Side-chain substitutions in an antibody Fv against a transglutaminase-like protein

The target is a transglutaminase-like domain-containing protein from Enterobacterales: MKNLINDVATEARALLNGILADCDTDDTTGTCLFASLLLARLAHSKGLLAVIRGGDGKADGGLFTIHGGYGHYWCEISINDELHIVDISADQFGFEGVIVKSINEAEGWPRYIPGNQDVVNAGVEELFNHGY

The starting Fv, numbered sequentially along each chain, is: VH: QVQLVQSGAEVKKPGASVKVSCKASGYTSASQKMNWVRQAPGQGLEWMGEIKIGLGTTYYDEKFQGRVTMTRDTSISTAYMELSRLRSDDTAVYYCARYYFSGYQLHLYWGQGTTVTVSS VL: DIQMTQSPSFLSASVGDRVTITCRASQSIGDTLAWYQQKPEKAPKRLIYKASKLLSGVPSRFSGSGSGTEFTLTISSLQPEDFATYYCQQSKSKPRTFGQGTKLEIK

Structure prediction before any mutation:
């Protein structure tokens, strides 16, 4: 169960690394929404439920460290109603390139607080429309 | 469509400072990297540096080290570039630019540019 | 720093012509080279990355080639909207550096 989520996260990160190499970069800065979409799609292809989460690093959720909060996107992935936080782009903040945490055992850094889901969903929709 | 909207044109005297802003519209900025590029009249493009919006960490081209400061205010999705001790050869259009994914390709989106004129 | 040198600095051509612009790096950059188009009073537009990969929405008459230190941008059949200045840029290392530009004028 947790091994499957770890396997999916590792596979998604490898795919992201390949895409970044094709784009002349190995720096994940600015990729967290795309990375989360890629992870969610791969998880869905494996029969897992995945939801993209995000926040602004302030009052509307985000990724939090001992140095403060950051705007970020990640996935919540569930299997048999067990929720995990999965992040394949936290190395831009100095963490591991693949993080898998049970949502109920969120000790240590970084900490993830979901923000307004309508804002997150709008960002995902805009990425599809390449509105950047 | 996400846009990068820069502050308006500025006229400065030598020795002064200028602070150019660059606001992302229509989208809550996540961990983005903002580049700053300038172009003197009739000249080519010159990369000045970058800032990682999330951490606030910067990298400056050596020729601007000590005169340039890049910052951000994430509460209003805005990045800043400040250039101090201005000289006449700092007269240029200043652009912000950032990468974004569209499909599996990394595109580059530019602000409209900010003209800074340094004259006596 | 890695220096980028373009040639020619100016190019005059007619609609329908095939044009080639070259870019040389002072040291090997592999294929980490992008091409930009800039029209007067406009921000640059990225056309090509990784030496030869065309960004979506860029007309197929544009192509890029090369690796190491020598790179080319080719426009196979020049159109009126291609009148612009073209820049190469290396992304192998920081600082990022541009070529001095090639101004393409209509004859």
């Amino acid at each position: 169960m947790k091994n499957l989520i770890n396997d999916v996260a590792t596979e998604a990160r490898a795919l992201l690394n390949g895409i970044l190499a094709d784009c002349d970069t190995d720096d994940t800065t600015g990729t967290c929404l795309f990375a989360s979409l890629l992870l969610a799609r791969l998880a869905h292809s494996k029969g897992l439920l995945a939801v993209i989460r995000g926040g602004d690093g302030k009052a509307d959720g985000g990724l939090f460290t001992i140095h403060g909060g950051y705007g970020h996107y990640w996935c919540e992935i569930s299997i048999n109603d067990e929720l995990h936080i999965v992040d394949i782009s936290a190395d831009q903040f100095g963490f591991e390139g693949v993080i898998v945490k049970s949502i109920n055992e969120a000790e240590g850094w970084p900490r993830y607080i979901p923000g307004n889901q309508d804002v997150v969903n709008a960002g995902v929709e805009e990425l599809f429309n390449h509105g950047y | 469509q996400v846009q990068l909207v820069q502050s308006g044109a500025e006229v400065k005297k030598p020795g002064a400072s200028v602070k150019v802003s660059c606001k992302a519209s229509g989208y809550t900025s996540a961990s983005q990297k903002m580049n700053w590029v300038r172009q003197a009249p009739g000249q080519g493009l010159e990369w000045m540096g970058e800032i990682k919006i999330g951490l606030g960490t910067t990298y400056y081209d050596e020729k601007f080290q000590g005169r340039v400061t890049m910052t951000r205010d994430t509460s209003i999705s805005t990045a800043y570039m400040e250039l101090s001790r201005l000289r006449s050869d700092d007269t240029a259009v200043y652009y912000c630019a950032r990468y974004y994914f569209s499909g599996y390709q990394l595109h580059l989106y530019w602000g409209q540019g900010t003209t800074v004129t340094v004259s006596s | 720093d890695i220096q980028m040198t373009q040639s020619p600095s100016f190019l005059s051509a007619s609609v329908g012509d095939r044009v080639t612009i070259t870019c040389r790096a002072s040291q090997s950059i592999g294929d980490t080279l992008a091409w930009y188009q800039q029209k007067p009073e406009k921000a640059p537009k990225r056309l090509i990355y990784k030496a030869s990969k065309l960004l979506s929405g860029v007309p197929s008459r544009f192509s890029g080639s090369g690796s190491g230190t020598e790179f080319t941008l080719t426009i196979s059949s020049l159109q009126p909207e291609d009148f612009a200045t073209y820049y190469c840029q290396q992304s192998k290392s920081k600082p990022r550096t541009f070529g001095q530009g090639t101004k393409l004028e209509i004859k």

All structures and effects described here are computed predictions, and none has been checked by experiment.

The first mutant, VL Y49I, replaces a framework tyrosine that lies against Asp22 and Cys23 of the target. The substitution makes predicted binding much weaker. No reliable bound arrangement emerges, so it is only a conjecture that isoleucine cannot cover the surface the ring did.

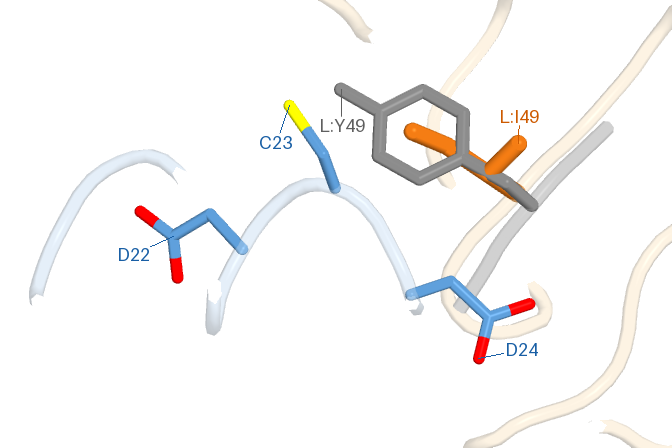
VL Y49I, with the old side chain in gray, the new one in orange, and target Asp22, Cys23 and Asp24 in blue. In every panel, a dashed line is a polar contact in that particular model; a bond that most other predictions lack is treated as absent in the text.

VH G26R alters a CDR-H1 glycine that grazes target Glu126. If it were made, binding would probably be severely compromised. The modelled complex is too uncertain to show whether arginine pairs with the glutamate; the loop may depend on the backbone freedom of glycine.

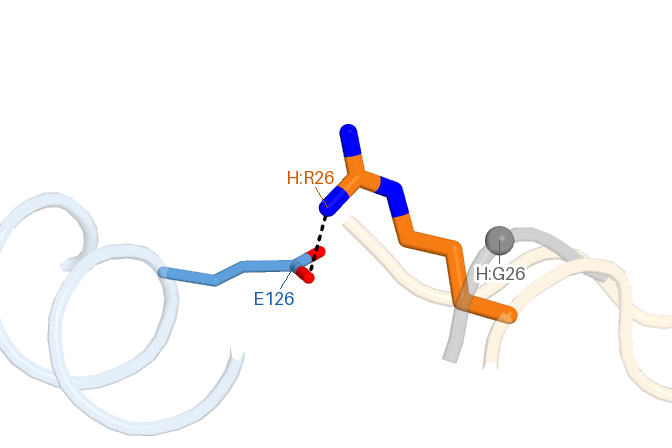
VH G26R beside target Glu126.

In CDR-H2, VH Lys52 forms a salt bridge with target Asp27 and rests on Thr29. The K52D mutant has far lower predicted affinity than the parent sequence. Its contacts cannot be assigned with confidence, but the charge reversal presumably turns attraction to Asp27 into repulsion.

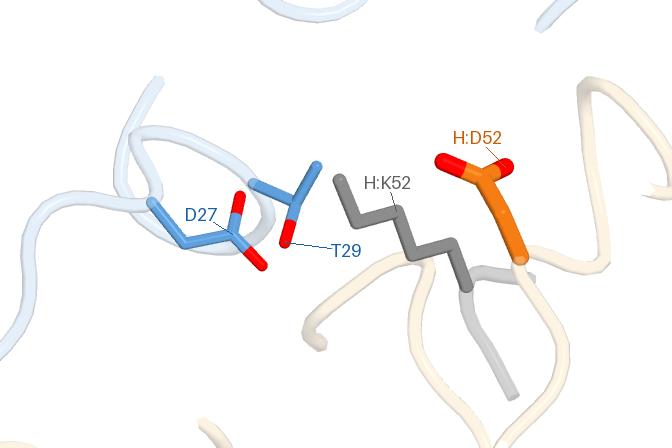
VH K52D with target Asp27 and Thr29.

VH Y109N changes a CDR-H3 tyrosine that has no persistent contact with the target. It is predicted to make binding weaker. The mutant settles into no dependable position, and direct contacts do not explain the loss.

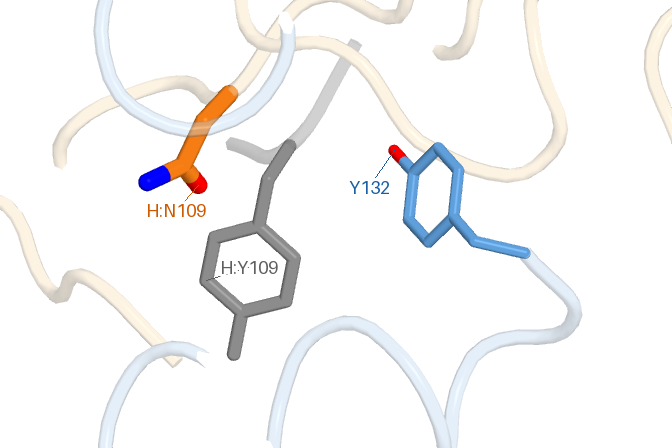
VH Y109N, shown with target Tyr132.

VH S29R replaces a CDR-H1 serine that also makes no lasting contact. With this substitution, binding would be expected to improve greatly. The arginine forms salt bridges with target Asp56 and Asp60, hydrogen-bonds to the Asp60 backbone, and lies along Gly55, Tyr73 and Val119. Its length and positive charge apparently engage an acidic patch beyond the reach of serine. S29R becomes part of the parent sequence.

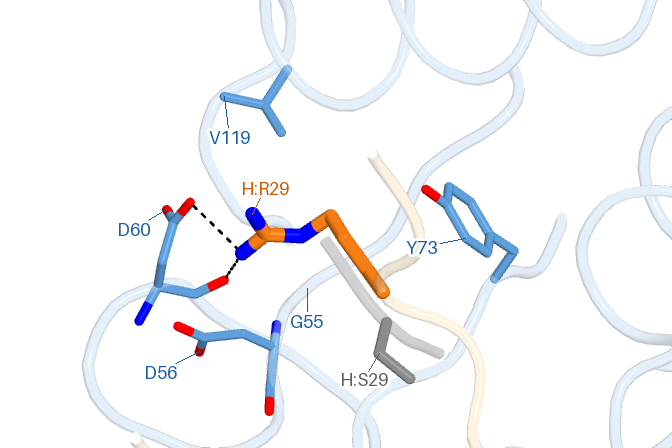
VH S29R among target Gly55, Asp56, Asp60, Tyr73 and Val119.

VL K50Y removes a CDR-L2 lysine that hydrogen-bonds to the backbone of target Ala21, contacts Asp22 and Asp24, and bonds to Asp24 through its own backbone. Computed affinity is far lower than for the parent sequence. Tyrosine touches Ala21 and Asp22 but keeps neither hydrogen bond, and VH Thr74 and VH Tyr104 lose interactions with target Lys58 and Ile19, respectively. A neutral ring seems a poor substitute for an amine on this acidic surface.

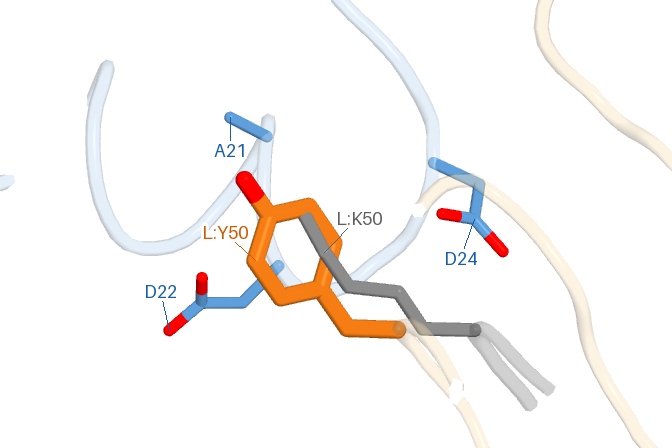
VL K50Y with target Ala21, Asp22 and Asp24.

VH Y27E replaces a CDR-H1 tyrosine that, in the current parent sequence, leans on target Ala122. The substitution makes modelled binding stronger. Glutamate hydrogen-bonds to target Tyr73, and the backbone of VH Ser102 gains a bond to target Tyr132. These gains may outweigh the hydrogen bonds lost from VH Arg29 to the target's Asp60 backbone and from VH Thr74 to its Lys58. Y27E is carried forward with S29R.

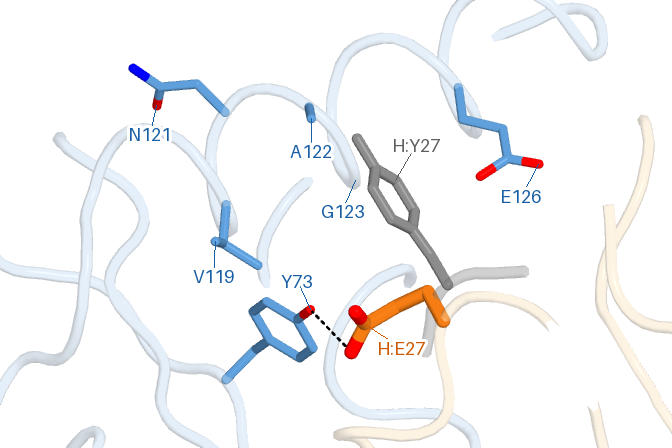
VH Y27E with target Tyr73, Ala122, Glu126 and their neighbours.

VH G54V adds a branched side chain in CDR-H2, where glycine only brushes target Tyr70. If it were made, binding would probably be greatly impaired. Valine does contact target Tyr70 and Phe93, but VH Ser31 loses its hold on Phe93 and the Gly71 backbone while gaining bonds to target Gly30 and Gln92. The added bulk may disturb the fit of the neighbouring loop, so new contact need not be a net gain.

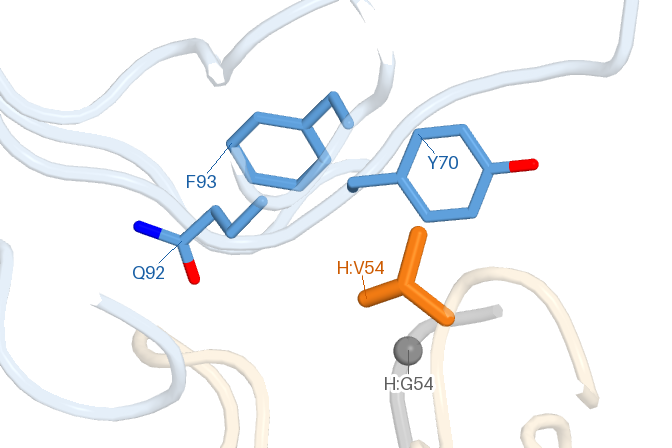
VH G54V with target Tyr70, Gln92 and Phe93.

VL K50E returns to the lysine that meets target Ala21, Asp22 and Asp24. Predicted affinity falls far below that of the parent sequence. The backbone bond to Asp24 survives, but the bond to Ala21 is gone and the new carboxylate sits close to both aspartates. Together with K50Y, this suggests that the site favors a positively charged hydrogen-bond donor.

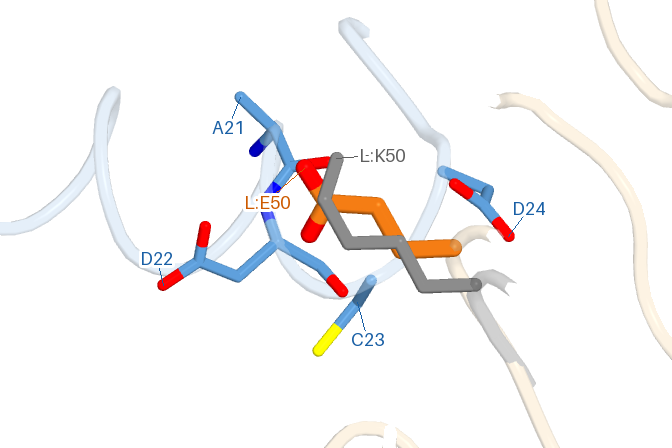
VL K50E beside the target stretch from Ala21 to Asp24.

VH A30V enlarges a CDR-H1 alanine that sits against target Tyr73. It makes essentially no difference to predicted binding. Valine keeps that contact and adds target Gly30 and Cys32, while VH Arg29 regains its bond to the Asp60 backbone. VH Tyr104, however, parts from target Tyr132, so gains and losses may cancel. The parent sequence retains alanine.

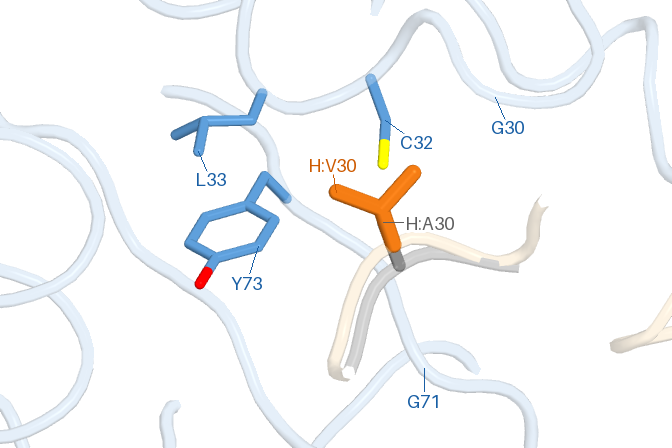
VH A30V with target Gly30, Cys32, Leu33, Gly71 and Tyr73.

In CDR-H3, VH Phe101 nestles among target Ile19, Leu20, Thr31 and Phe34. Were F101P made, binding would be expected to suffer badly. Proline reaches only target Phe34 and Leu127, and the backbones of VH Ser102 and Gly103 lose their bonds to target Tyr132. The likely cost is both a poorly covered hydrophobic patch and an altered loop shape.

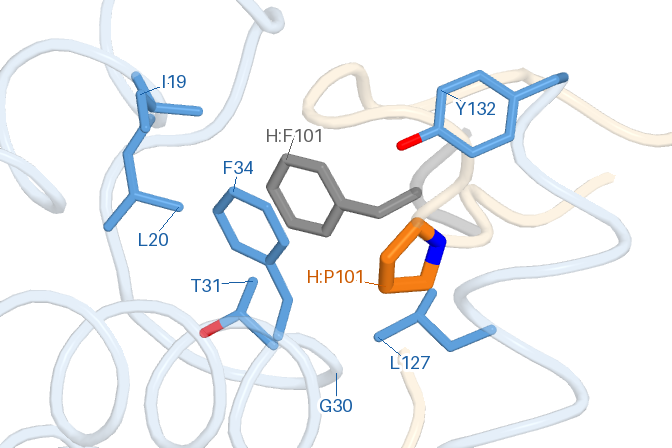
VH F101P with target Ile19, Leu20, Thr31, Phe34, Leu127 and Tyr132.

VH L55F changes a CDR-H2 leucine that rests on the rings of target Tyr70 and Phe93. The mutant's modelled affinity is much lower than that of the parent sequence. Phenylalanine touches the same partners, and elsewhere VH Arg29 merely loses its packing against target Asp60. The contacts do not readily explain so large an effect, though the bigger, stiffer side chain may fit less well.

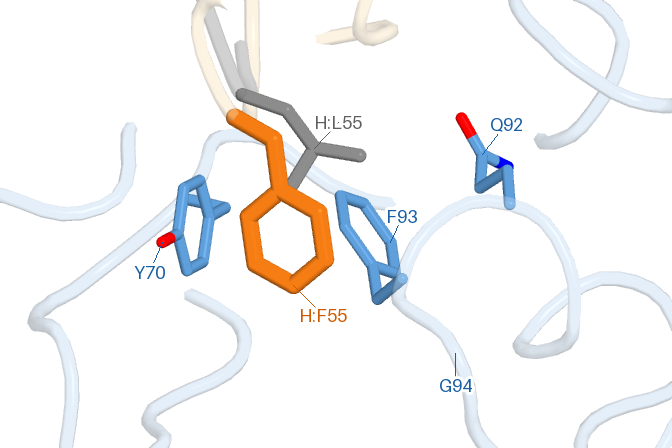
VH L55F with target Tyr70, Gln92, Phe93 and Gly94.

VL D31G removes a CDR-L1 aspartate that lies near the like charge of target Asp24. The substitution makes computed binding weaker. Glycine scarcely reaches Asp24, the bonds from VH Ser102 and Gly103 to target Tyr132 disappear, and VH Arg29 no longer packs against target Asp60. Added loop flexibility might cost more than the relief of repulsion returns.

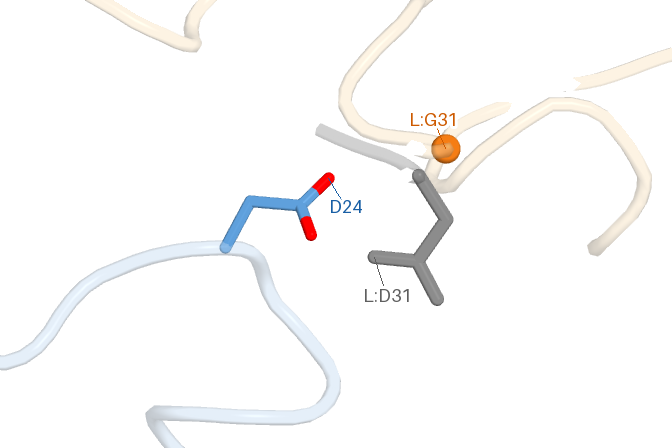
VL D31G beside target Asp24.

VH K52Y puts an aromatic ring in place of the lysine paired with target Asp27. If it were made, binding would probably be heavily compromised. Tyrosine hydrogen-bonds to Asp27 and touches target Thr29, but the salt bridge is lost, as is the contact of VH Phe101 with target Leu20, among others. Since both an acidic and a neutral replacement fare poorly, the positive charge appears to matter.

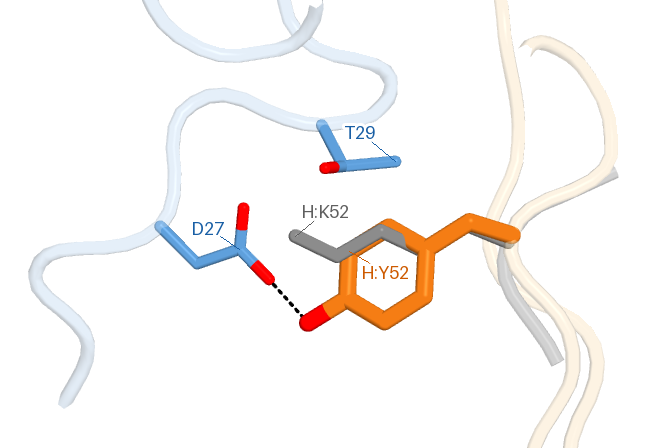
VH K52Y with target Asp27 and Thr29.

VL T32S trims a methyl group from a CDR-L1 threonine that abuts target Asp24. Predicted affinity is higher than for the parent sequence. Serine hydrogen-bonds to Asp24, although VL Tyr49 loses contact with target Asp22. The smaller side chain is plausibly freer to turn its hydroxyl toward the carboxylate. The substitution is kept.

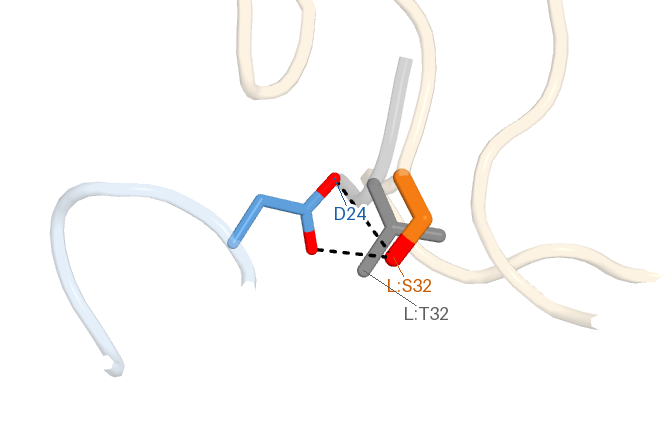
VL T32S beside target Asp24.

The best design of the series combines VH S29R, VH Y27E and VL T32S. Its interface is modelled with confidence, and it is predicted to bind far better than the starting Fv. Its sequence is: VH: QVQLVQSGAEVKKPGASVKVSCKASGETRASQKMNWVRQAPGQGLEWMGEIKIGLGTTYYDEKFQGRVTMTRDTSISTAYMELSRLRSDDTAVYYCARYYFSGYQLHLYWGQGTTVTVSS VL: DIQMTQSPSFLSASVGDRVTITCRASQSIGDSLAWYQQKPEKAPKRLIYKASKLLSGVPSRFSGSGSGTEFTLTISSLQPEDFATYYCQQSKSKPRTFGQGTKLEIK

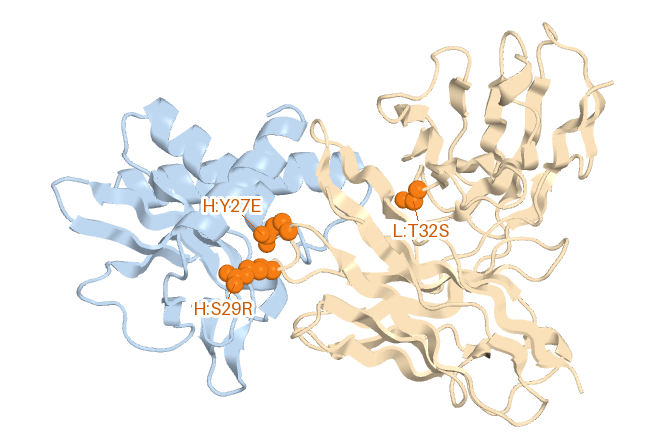
The whole final complex, with the target in pale blue, the Fv in pale orange, and the side chains changed from the start as orange spheres.

The predictions favor a binder that meets this target's acidic surfaces with positive charges and hydrogen-bond donors: arginine at VH 29 for Asp60, lysine at VL 50 for Ala21 and Asp22, and serine at VL 32 for Asp24. VH Lys33 and VL Lys53, which were not varied, supply salt bridges to target Asp27 and Asp22, respectively. Lysine is also preferred at VH 52, although its bridge to Asp27 is not evident in the final model. At VH 27, a glutamate that can accept a hydrogen bond from target Tyr73 is favored over tyrosine.

For nonpolar contact, the models favor phenylalanine at VH 101 against target Ile19, Leu20 and Phe34, leucine at VH 55 against Tyr70 and Phe93, and tyrosine at VL 49 against Cys23. VH 30 accepts alanine or valine. The predictions argue against neutralizing or reversing the charges at VH 52 and VL 50, adding bulk at VH Gly26, Gly54 or Leu55, and placing proline at VH 101. They also disfavor asparagine at VH 109 and glycine at VL 31, even though the original residues there show no attractive contact with the target.